# Fitting a small binder to the loops of flavodoxin

Flavodoxin is a small bacterial protein that carries electrons using a bound flavin cofactor. Here it is the target of a 69-residue minibinder, which was altered by a few substitutions per round, each time starting from the best design so far, the parent sequence. Every structure and every verdict below was computed by prediction models; nothing was measured in a laboratory.

Target, flavodoxin: MGTVLIVYGSSMGNTESVAETIQDVLENADFDVTAQNVNETSAEDVKNYDYLLVGCSTWGDGELWDDFVPFHDELSTISLQGKKGAVFGCGDSNYPQFCNAVDIIERTLTRSGMETAIKSLKIDIVKGDVDEQIDTIEEWAQKLADSLQ

Starting binder: VDFDEFLKKYGGLIKVKDKNGKEYKIEMARRKTDKKYPYKFNVAYKEGNEFKSFTTTDEEEIRKYLPQQ

Co-folded model of the target and the binder:
């Protein structure tokens, strides 16, 4: 059993809902999960956990949600060597830079030394509400759990 | 318009029409990174076949799109 920190930045609650589903799956797989809002999290908190999951909403055409920006900047200044994790987020495929916040964050995490456990999860709110996509989220989270064990 | 009350009542996404019947999608959310301008807005619409959008923190600009109180 490992410890997992899920940090989420959610403009309208969708990415927070995704994080909640991921947490439930990982807890059922016997991980010790802490999920918290990015506003309550510092980069130093990350060091206390075996695994790091990061979720961020994309605002408009490709922007990080504003509340995530200070945490993202802190992540670029620390070493994540030996850390393993993954990235997720919600976006709107009408915009050319669909879920670009996910890509920005994943690049920063890998530049800081983190190993990505699986391909990032990008949830398209045009295809339906998060509640209508729970099966996709749960399948991803189970594959993640398998990869971390 | 009290945007905190608006967000509680309608959530962060609405669709509206202007006086000419043109449809807009407005997304709004409260951010904690700026106390002077705590709300951020994105307005999306179509012109012909083109999807267009802009982001603003200007509350007065957004009020022009909202229904009368």
């Amino acid at each position: 059993m490992g410890t997992v920190l899920i940090v989420y930045g959610s403009s309208m609650g969708n990415t927070e809902s995704v994080a909640e589903t991921i947490q439930d799956v990982l807890e059922n797989a016997d991980f010790d999960v802490t999920a918290q809002n990015v506003n309550e999290t510092s980069a130093e908190d990350v060091k206390n956990y075996d695994y790091l999951l990061v979720g961020c909403s994309t605002w408009g055409d490709g922007e990080l949600w504003d509340d995530f920006v200070p945490f993202h900047d802190e992540l670029s200044t620390i070493s994540l060597q030996g850390k393993k994790g993954a990235v997720f987020g919600c976006g709107d495929s009408n915009y050319p830079q669909f879920c670009n916040a996910v890509d920005i964050i994943e690049r920063t995490l890998t530049r800081s030394g983190m190993e990505t456990a699986i391909k990032s999860l990008k949830i398209d709110i045009v295809k339906g509400d998060v509640d209508e996509q729970i099966d996709t989220i749960e399948e991803w989270a189970q594959k993640l759990a398998d990869s971390l064990q | 318009v009290d945007f905190d009350e608006f967000l509680k009542k309608y959530g962060g996404l609405i669709k509206v029409k202007d006086k000419n019947g043109k449809e807009y999608k407005i997304e709004m959310a409260r951010r904690k990174t700026d106390k002077k301008y705590p709300y951020k807005f994105n307005v999306a619409y179509k012109e012909g076949n083109e999807f267009k959008s802009f982001t603003t923190t200007d509350e007065e600009e957004i009020r022009k799109y909202l229904p009368q109180q």

In the starting model, strands 2, 3 and 4 of the binder and the loop after strand 2 lie over several target loops. Two target tryptophans, Trp59 and Trp65, sit in the middle, with the acids Glu63 and Asp66 close by. The binder's Ala29 nestles against both tryptophans and Ser11. Its Lys40 lies on the same pair and forms salt bridges with Glu63 and Asp66, and Arg31 also pairs with Asp66 while covering Trp65.

Towards the other side, the binder's Lys25 forms a salt bridge with the target's Asp92. Glu27 rests on Met12, with its negative charge close to that of Asp92. Asn42 contacts Trp59 and hydrogen-bonds to Tyr95, Phe51 covers Asn94 and Tyr95, and Thr55 hydrogen-bonds to Trp59.

## Round 1: Arg30Lys, Arg31Asn, Phe41Leu

Arg31, in the loop after strand 2, covered the target's Trp65 and formed a salt bridge with Asp66. Arg30 only grazed Trp65 and Asp67, and Phe41 on strand 3 only grazed Trp59. Together the three substitutions brought a large predicted loss, and the parent sequence stayed as it was. The model no longer placed the binder with confidence, so there are no new contacts to read. Asparagine has no charge to offer Asp66, which may have contributed.

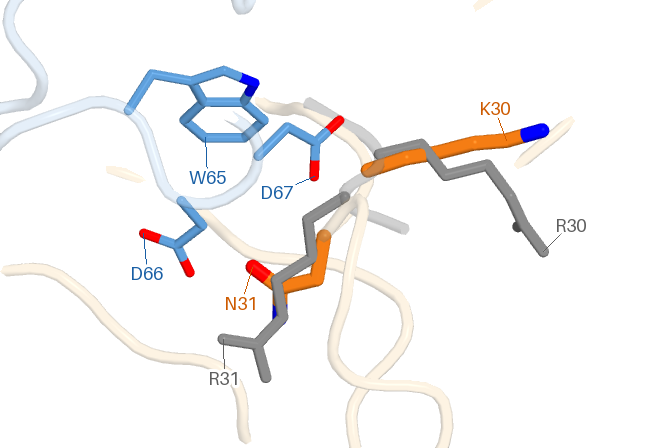
Arg31Asn and Arg30Lys near the target's Trp65, Asp66 and Asp67 (blue), with the old side chains in gray and the new ones in orange, laid onto the earlier pose. In every panel, a dashed line is a polar contact in that particular model; the text counts only contacts that most of the models share.

## Round 2: Lys40Tyr, Asn42Gln

Both residues sit on strand 3. Lys40 lay across Trp59 and Trp65 and paired with the acids Glu63 and Asp66, while Asn42 touched Trp59 and hydrogen-bonded to Tyr95. The computed result was a large loss, again without a trustworthy placement, and neither change was kept. Tyrosine can rest on tryptophan but cannot supply the positive charge that faced two acids, a likely part of the problem.

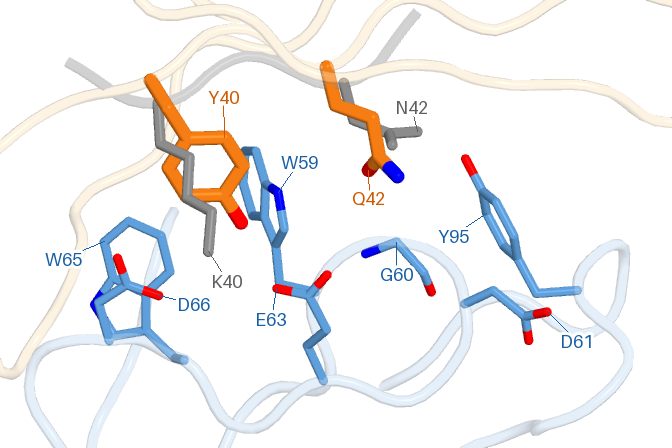
Lys40Tyr and Asn42Gln laid onto the earlier pose, beside the target's Trp59, Glu63, Asp66 and Tyr95.

## Round 3: Lys40Arg, Asn42His

The same two positions changed again, this time with a positive charge kept at 40 and a ring introduced at 42. The predicted loss was once more large, and the parent sequence was retained. With no reliable pose, the contacts cannot say why. Loss of charge at 40 is not the answer here; the greater bulk of histidine at 42 is one possibility.

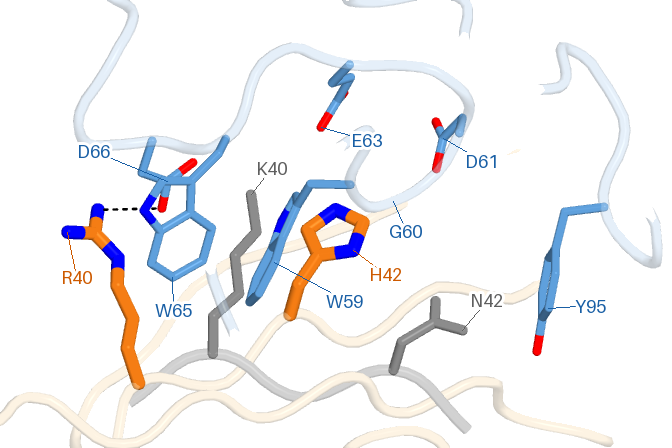
Lys40Arg and Asn42His near the target's Trp59, Glu63, Asp66 and Tyr95.

## Round 4: Met28Phe, Arg31Tyr, Phe41Leu

Met28, on strand 2, made slight contact with the target's Met12 and Trp59. Arg31 held its salt bridge to Asp66, and Phe41 again had only a light touch on Trp59. This trio was predicted to bind far worse, and it was dropped. The modelled interface dissolved into uncertainty. As with asparagine earlier, tyrosine at 31 leaves Asp66 without its charged partner, though the three effects cannot be separated.

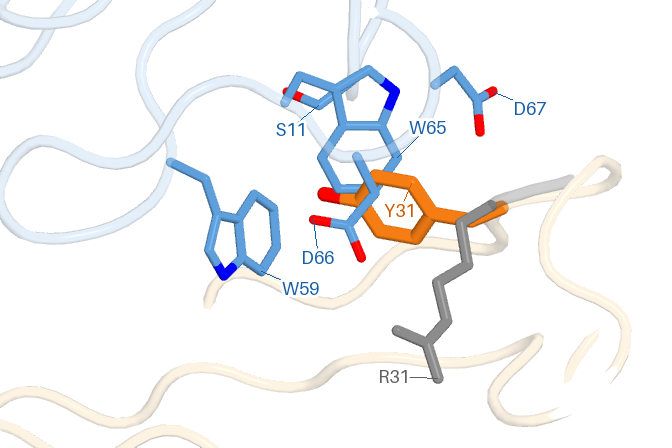
Arg31Tyr laid onto the earlier pose, with the target's Trp59, Trp65, Asp66 and Asp67.

## Round 5: Lys32Leu, Lys40Arg

Lys32, in the loop, lay against the target's Asn39, and its backbone hydrogen-bonded to Asp67. Lys40 kept its place over the tryptophans and acids. The outcome was a plain predicted loss, smaller than those before it, and the parent sequence carried on. This time the pose held. Leu32 kept the backbone hydrogen bond and gained contact with Asp67, and Arg40 reproduced every contact of the lysine, including both salt bridges. Elsewhere, Thr55 lost its hydrogen bond to Trp59. That missing bond may account for some of the loss, but the contacts do not show which substitution was responsible.

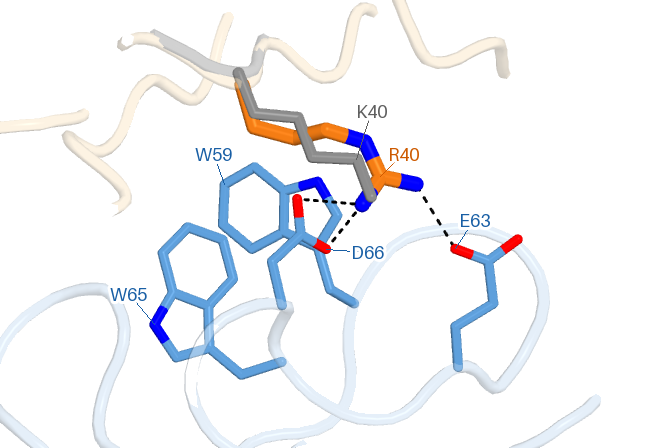
Lys40Arg beside the target's Trp59, Glu63, Trp65 and Asp66.

## Round 6: Arg31His, Lys40Trp, Phe41Gln

Arg31 and Lys40 were the two binder residues paired with Asp66, and Phe41 was the light neighbor of Trp59. Changing all three gave a large predicted loss, so none was carried forward. No dependable arrangement emerged. Tryptophan is uncharged and histidine is at best weakly charged near neutral pH, so the target's acids probably lost much of their compensation.

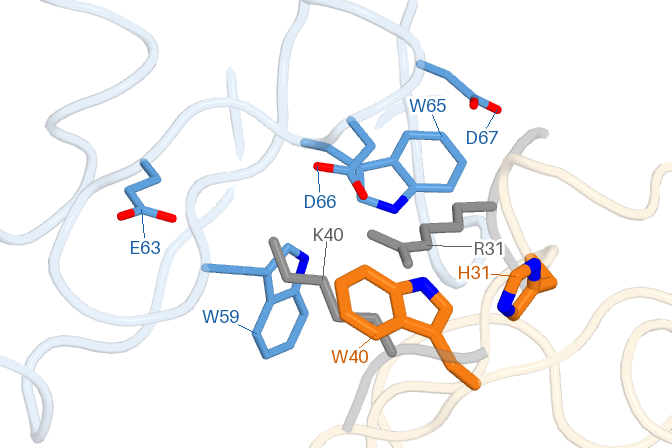
Arg31His and Lys40Trp near the target's Trp59, Glu63, Trp65 and Asp66.

## Round 7: Glu27Tyr, Arg30Lys

Glu27, on strand 2, rested on the target's Met12 with its negative charge near that of Asp92. Arg30 still only skimmed Trp65 and Asp67. This pair produced a predicted gain, and both substitutions entered the parent sequence. Tyr27 reached Met12, Trp59, Asp92, Tyr95 and Ile125, and hydrogen-bonded to Asp92. Lys30 touched the same residues as the arginine had, and Asn42 now also contacted Tyr95. The likely reason is that an aromatic ring with a polar hydroxyl suits this mixed patch better than a second acid beside Asp92, although the pair was tested only together.

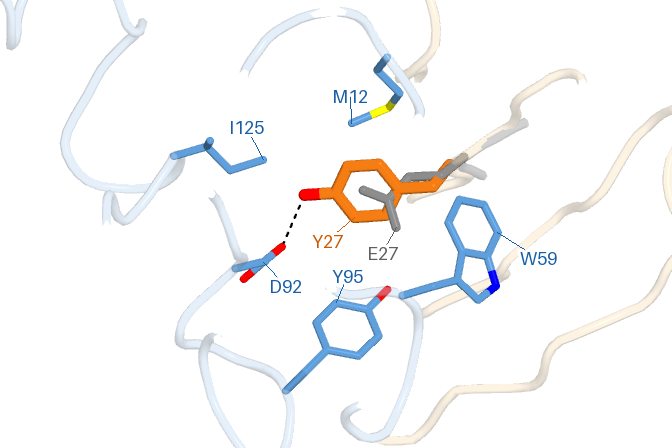
Glu27Tyr among the target's Met12, Trp59, Asp92, Tyr95 and Ile125.

## Round 8: Leu13Met, Asn42Asp, Phe51Tyr

Leu13, on strand 1, brushed the target's Met12. Asn42 contacted Trp59 and Tyr95, with a hydrogen bond to the latter, and Phe51 on strand 4 covered Asn94 and Tyr95. The result was another predicted gain, and all three substitutions were carried forward. Met13 had no lasting contact with the target. Asp42 kept its predecessor's contacts and added Gly60, while Tyr51 covered the same two residues as the phenylalanine. The small, polar aspartate may suit the spot beside Gly60 and Tyr95, but no single change can claim the improvement.

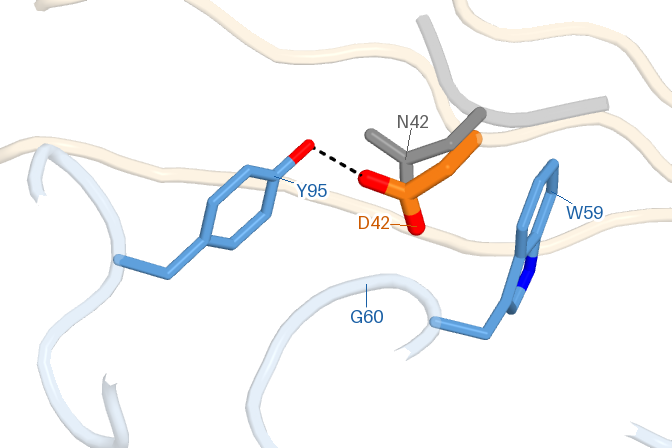
Asn42Asp beside the target's Trp59, Gly60 and Tyr95.

## Round 9: Arg31Lys, Tyr51Phe

Arg31 remained over Trp65 and paired with Asp66, and Tyr51 lay on Asn94 and Tyr95. Lysine keeps the charge at 31, and phenylalanine restores the earlier residue at 51. Even so, a large loss was predicted, and the parent sequence was unchanged. The pose could not be trusted. Since phenylalanine had been accommodated at 51 before, the arginine's larger charged group may matter at 31, but this pairing does not prove it.

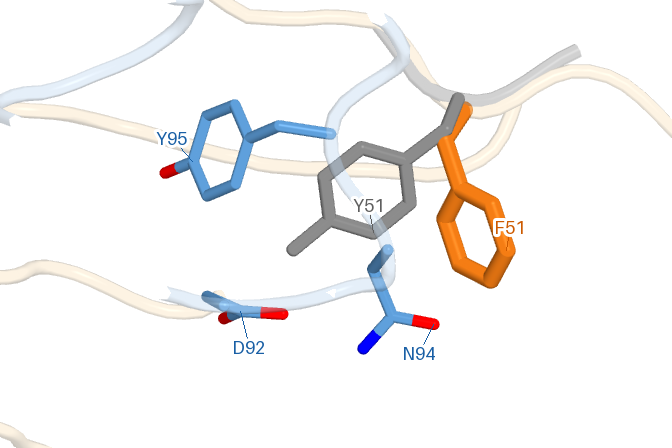
Tyr51Phe laid onto the earlier pose, near the target's Asp92, Asn94 and Tyr95.

## Round 10: Met28Phe, Ala29Gly, Asp42Glu

Met28 had its slight contact with Met12 and Trp59, Ala29 sat against Ser11 and both tryptophans, and Asp42 met Trp59, Gly60 and Tyr95. Replacing them together was computed to be much worse, and all three were discarded. No interface was predicted with confidence. Glutamate keeps the charge of aspartate but is longer, so size at 42 may have been one difficulty.

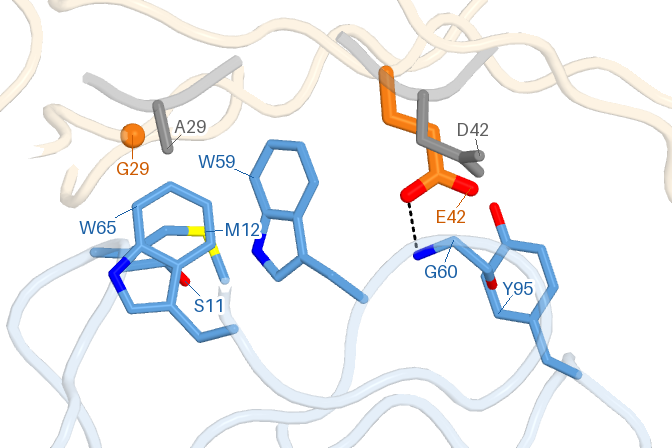
Asp42Glu and Ala29Gly near the target's Ser11, Trp59, Gly60, Trp65 and Tyr95.

## Round 11: Lys25Trp, Lys30Pro

Lys25, on strand 2, formed a salt bridge with the target's Asp92, while Lys30 made only glancing contact with Trp65. The prediction was a heavy loss, and the parent sequence survived intact. The binder had no settled position in the model. Tryptophan cannot replace the salt bridge to Asp92, which may explain part of the result.

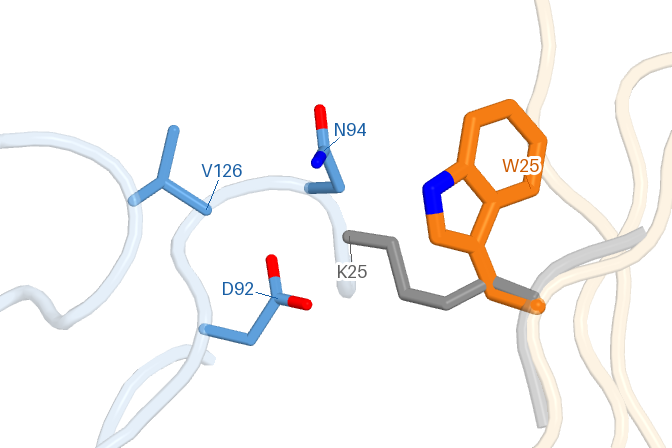
Lys25Trp laid onto the earlier pose, with the target's Asp92, Asn94 and Val126.

## Round 12: Tyr27Phe, Lys40Gly, Phe41Lys

Tyr27 contacted five target residues and hydrogen-bonded to Asp92. Lys40 held its two salt bridges, and Phe41 stayed at the margin of Trp59. Predicted binding fell sharply, so the three changes went no further. Again the placement was unreliable. Glycine has no side chain with which to answer Glu63 and Asp66, a probable contributor; how much the lost tyrosine hydroxyl mattered remains open.

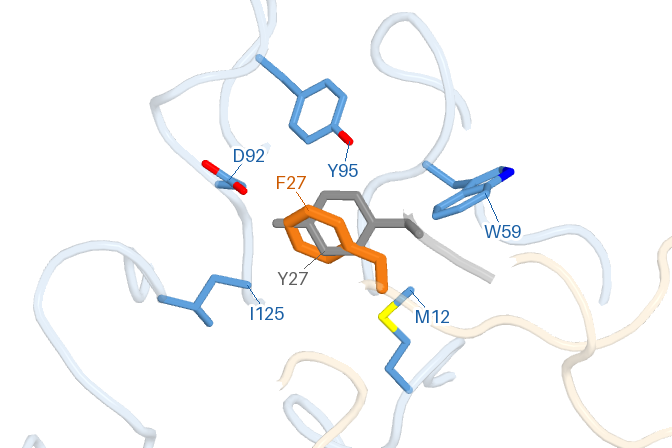
Tyr27Phe among the target's Met12, Trp59, Asp92, Tyr95 and Ile125.

## Round 13: Thr33Glu, Asp42Asn

Thr33, in the loop, was in faint contact with the target's Asp66 and Asp67. Asp42 had its contacts with Trp59, Gly60 and Tyr95. The two substitutions led to a large predicted loss and were set aside, with no credible pose to inspect. Asparagine had served at 42 in an earlier parent, so suspicion leans towards Glu33, which would bring a negative charge near two acids.

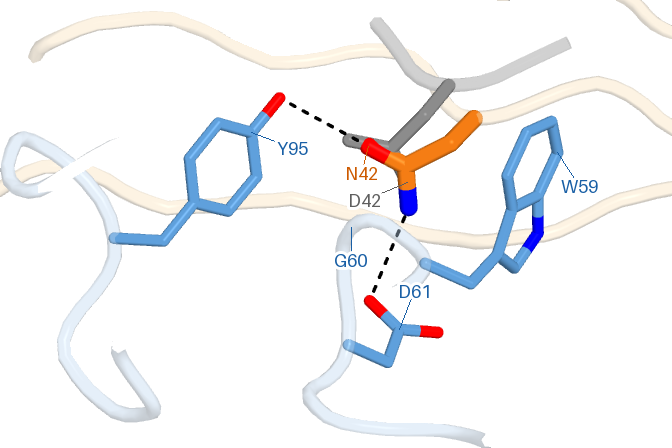
Asp42Asn near the target's Trp59, Gly60, Asp61 and Tyr95.

## Round 14: Gly12Val, Lys30Trp, Tyr51Gln

Gly12, in a binder loop, just reached the target's Met12. Lys30 was at the edge of Trp65, and Tyr51 covered Asn94 and Tyr95. Binding was expected to be far weaker with all three changed, and the parent sequence held. The model offered no firm contacts. Glutamine lacks the aromatic ring that lay on Tyr95, which could be part of the reason.

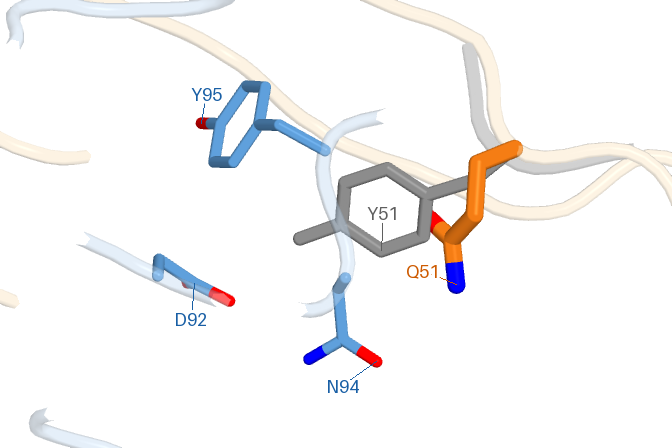
Tyr51Gln laid onto the earlier pose, beside the target's Asp92, Asn94 and Tyr95.

## Round 15: Arg31Asn, Phe41Leu, Asp42His

Arg31 was still paired with Asp66, Phe41 still lightly placed by Trp59, and Asp42 still bonded to Tyr95. All three replacements had appeared before in other combinations. Here they gave a large predicted loss and were not kept. The pose was lost as well. Removing the charge opposite Asp66 is again a plausible cause, though not an isolated one.

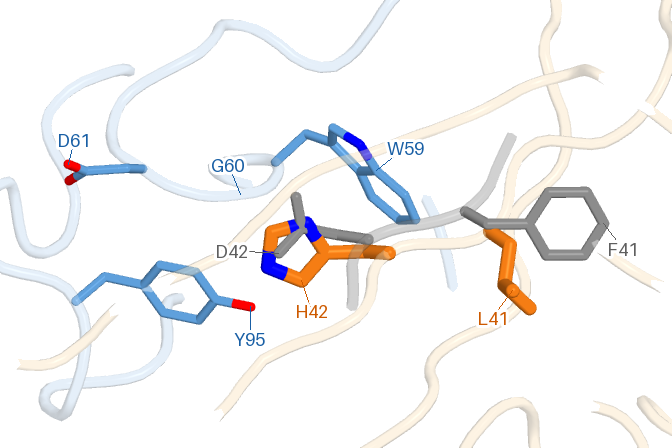
Asp42His and Phe41Leu laid onto the earlier pose, with the target's Trp59, Gly60, Asp61 and Tyr95.

## Round 16: Ala29Val, Lys30Pro, Arg31Trp

These three neighbors run from the end of strand 2 into the loop. Ala29 sat against Ser11, Trp59 and Trp65, Lys30 touched Trp65 lightly, and Arg31 paired with Asp66. The computed loss was large, and the parent sequence stood. No contact could be assigned with confidence. Valine is bulkier than alanine where the fit looked close, which may have hurt alongside the other changes.

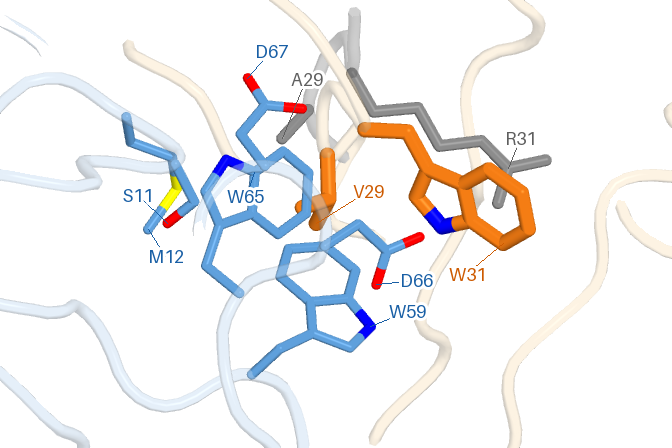
Ala29Val and Arg31Trp laid onto the earlier pose, near the target's Ser11, Trp59, Trp65 and Asp66.

## Round 17: Met28Leu, Ala29Gln

Met28 made its modest contact with Met12 and Trp59, and Ala29 filled the space by Ser11 and the two tryptophans. The pair was predicted to cause a large loss, and neither substitution was adopted. The model gave no confident interface. Glutamine is both larger and more polar than alanine, a poor match for a snug spot between tryptophans.

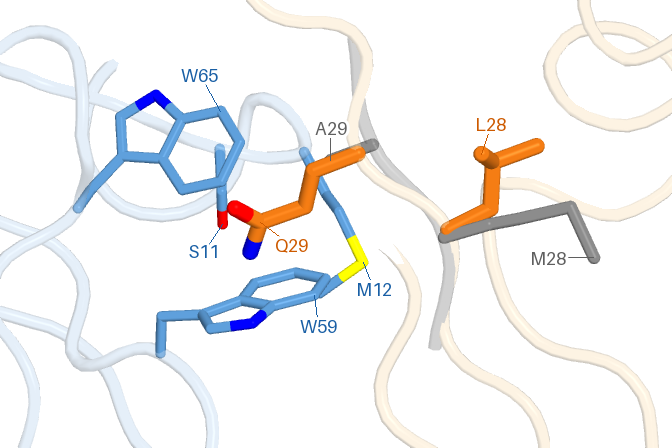
Ala29Gln and Met28Leu laid onto the earlier pose, with the target's Ser11, Met12, Trp59 and Trp65.

## The best design

The best design overall is the parent sequence as it stood after round 8. It differs from the start by Leu13Met, Glu27Tyr, Arg30Lys, Asn42Asp and Phe51Tyr, and it is predicted, with a confident interface, to bind better than the starting design.

Final binder: VDFDEFLKKYGGMIKVKDKNGKEYKIYMAKRKTDKKYPYKFDVAYKEGNEYKSFTTTDEEEIRKYLPQQ

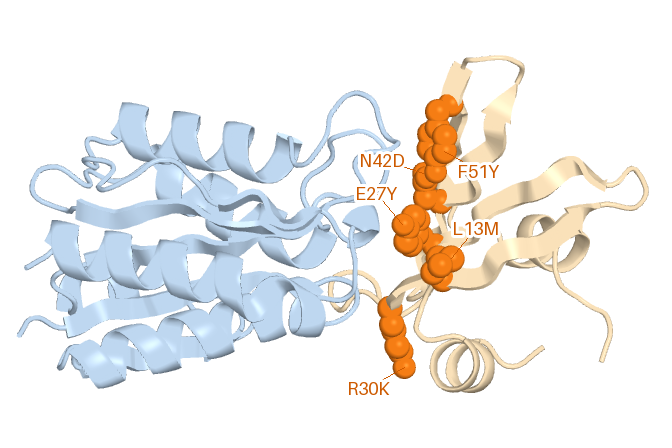
The whole final complex, with the target in pale blue, the binder in pale orange and the side chains that differ from the start shown as orange spheres.

## What this target wants from a binder

The predictions favor positive charge opposite the target's acids. Lys25 answers Asp92, Arg31 answers Asp66, and Lys40 answers Glu63 and Asp66 while lying over Trp59 and Trp65. Charge alone may not be enough: lysine at 31 and arginine at 40 both appeared only in losing combinations, even though Arg40 kept the lysine's contacts in one of them. The safest reading is to keep Arg31 and Lys40 as they are.

Between Met12, Trp59, Asp92 and Tyr95, the predictions favor tyrosine at binder position 27, which offers both a ring and a hydrogen bond to Asp92. Glutamate there was part of the weaker starting design, and phenylalanine failed only alongside other changes. At 51 an aromatic residue looks suitable over Asn94 and Tyr95. Tyrosine is in the best design and phenylalanine worked in earlier parents, while glutamine was tried only in a losing set.

Small side chains seem to suit two places. Ala29 fits beside Ser11 and the tryptophans, and glycine, valine and glutamine all came with large predicted losses. At 42, aspartate and asparagine both featured in successful parents, whereas the larger glutamine, glutamate and histidine did not. In the loop, Lys32 lies by Asn39 and its backbone bonds to Asp67; leucine kept that bond, yet its round still lost.

What to avoid, on this evidence, is removing positive charge near Glu63, Asp66 and Asp92, adding negative charge near Asp66 and Asp67, and enlarging the residue at 29. Most of these substitutions were tested in groups, so these are leanings drawn from predictions, and single changes would be needed to separate their effects.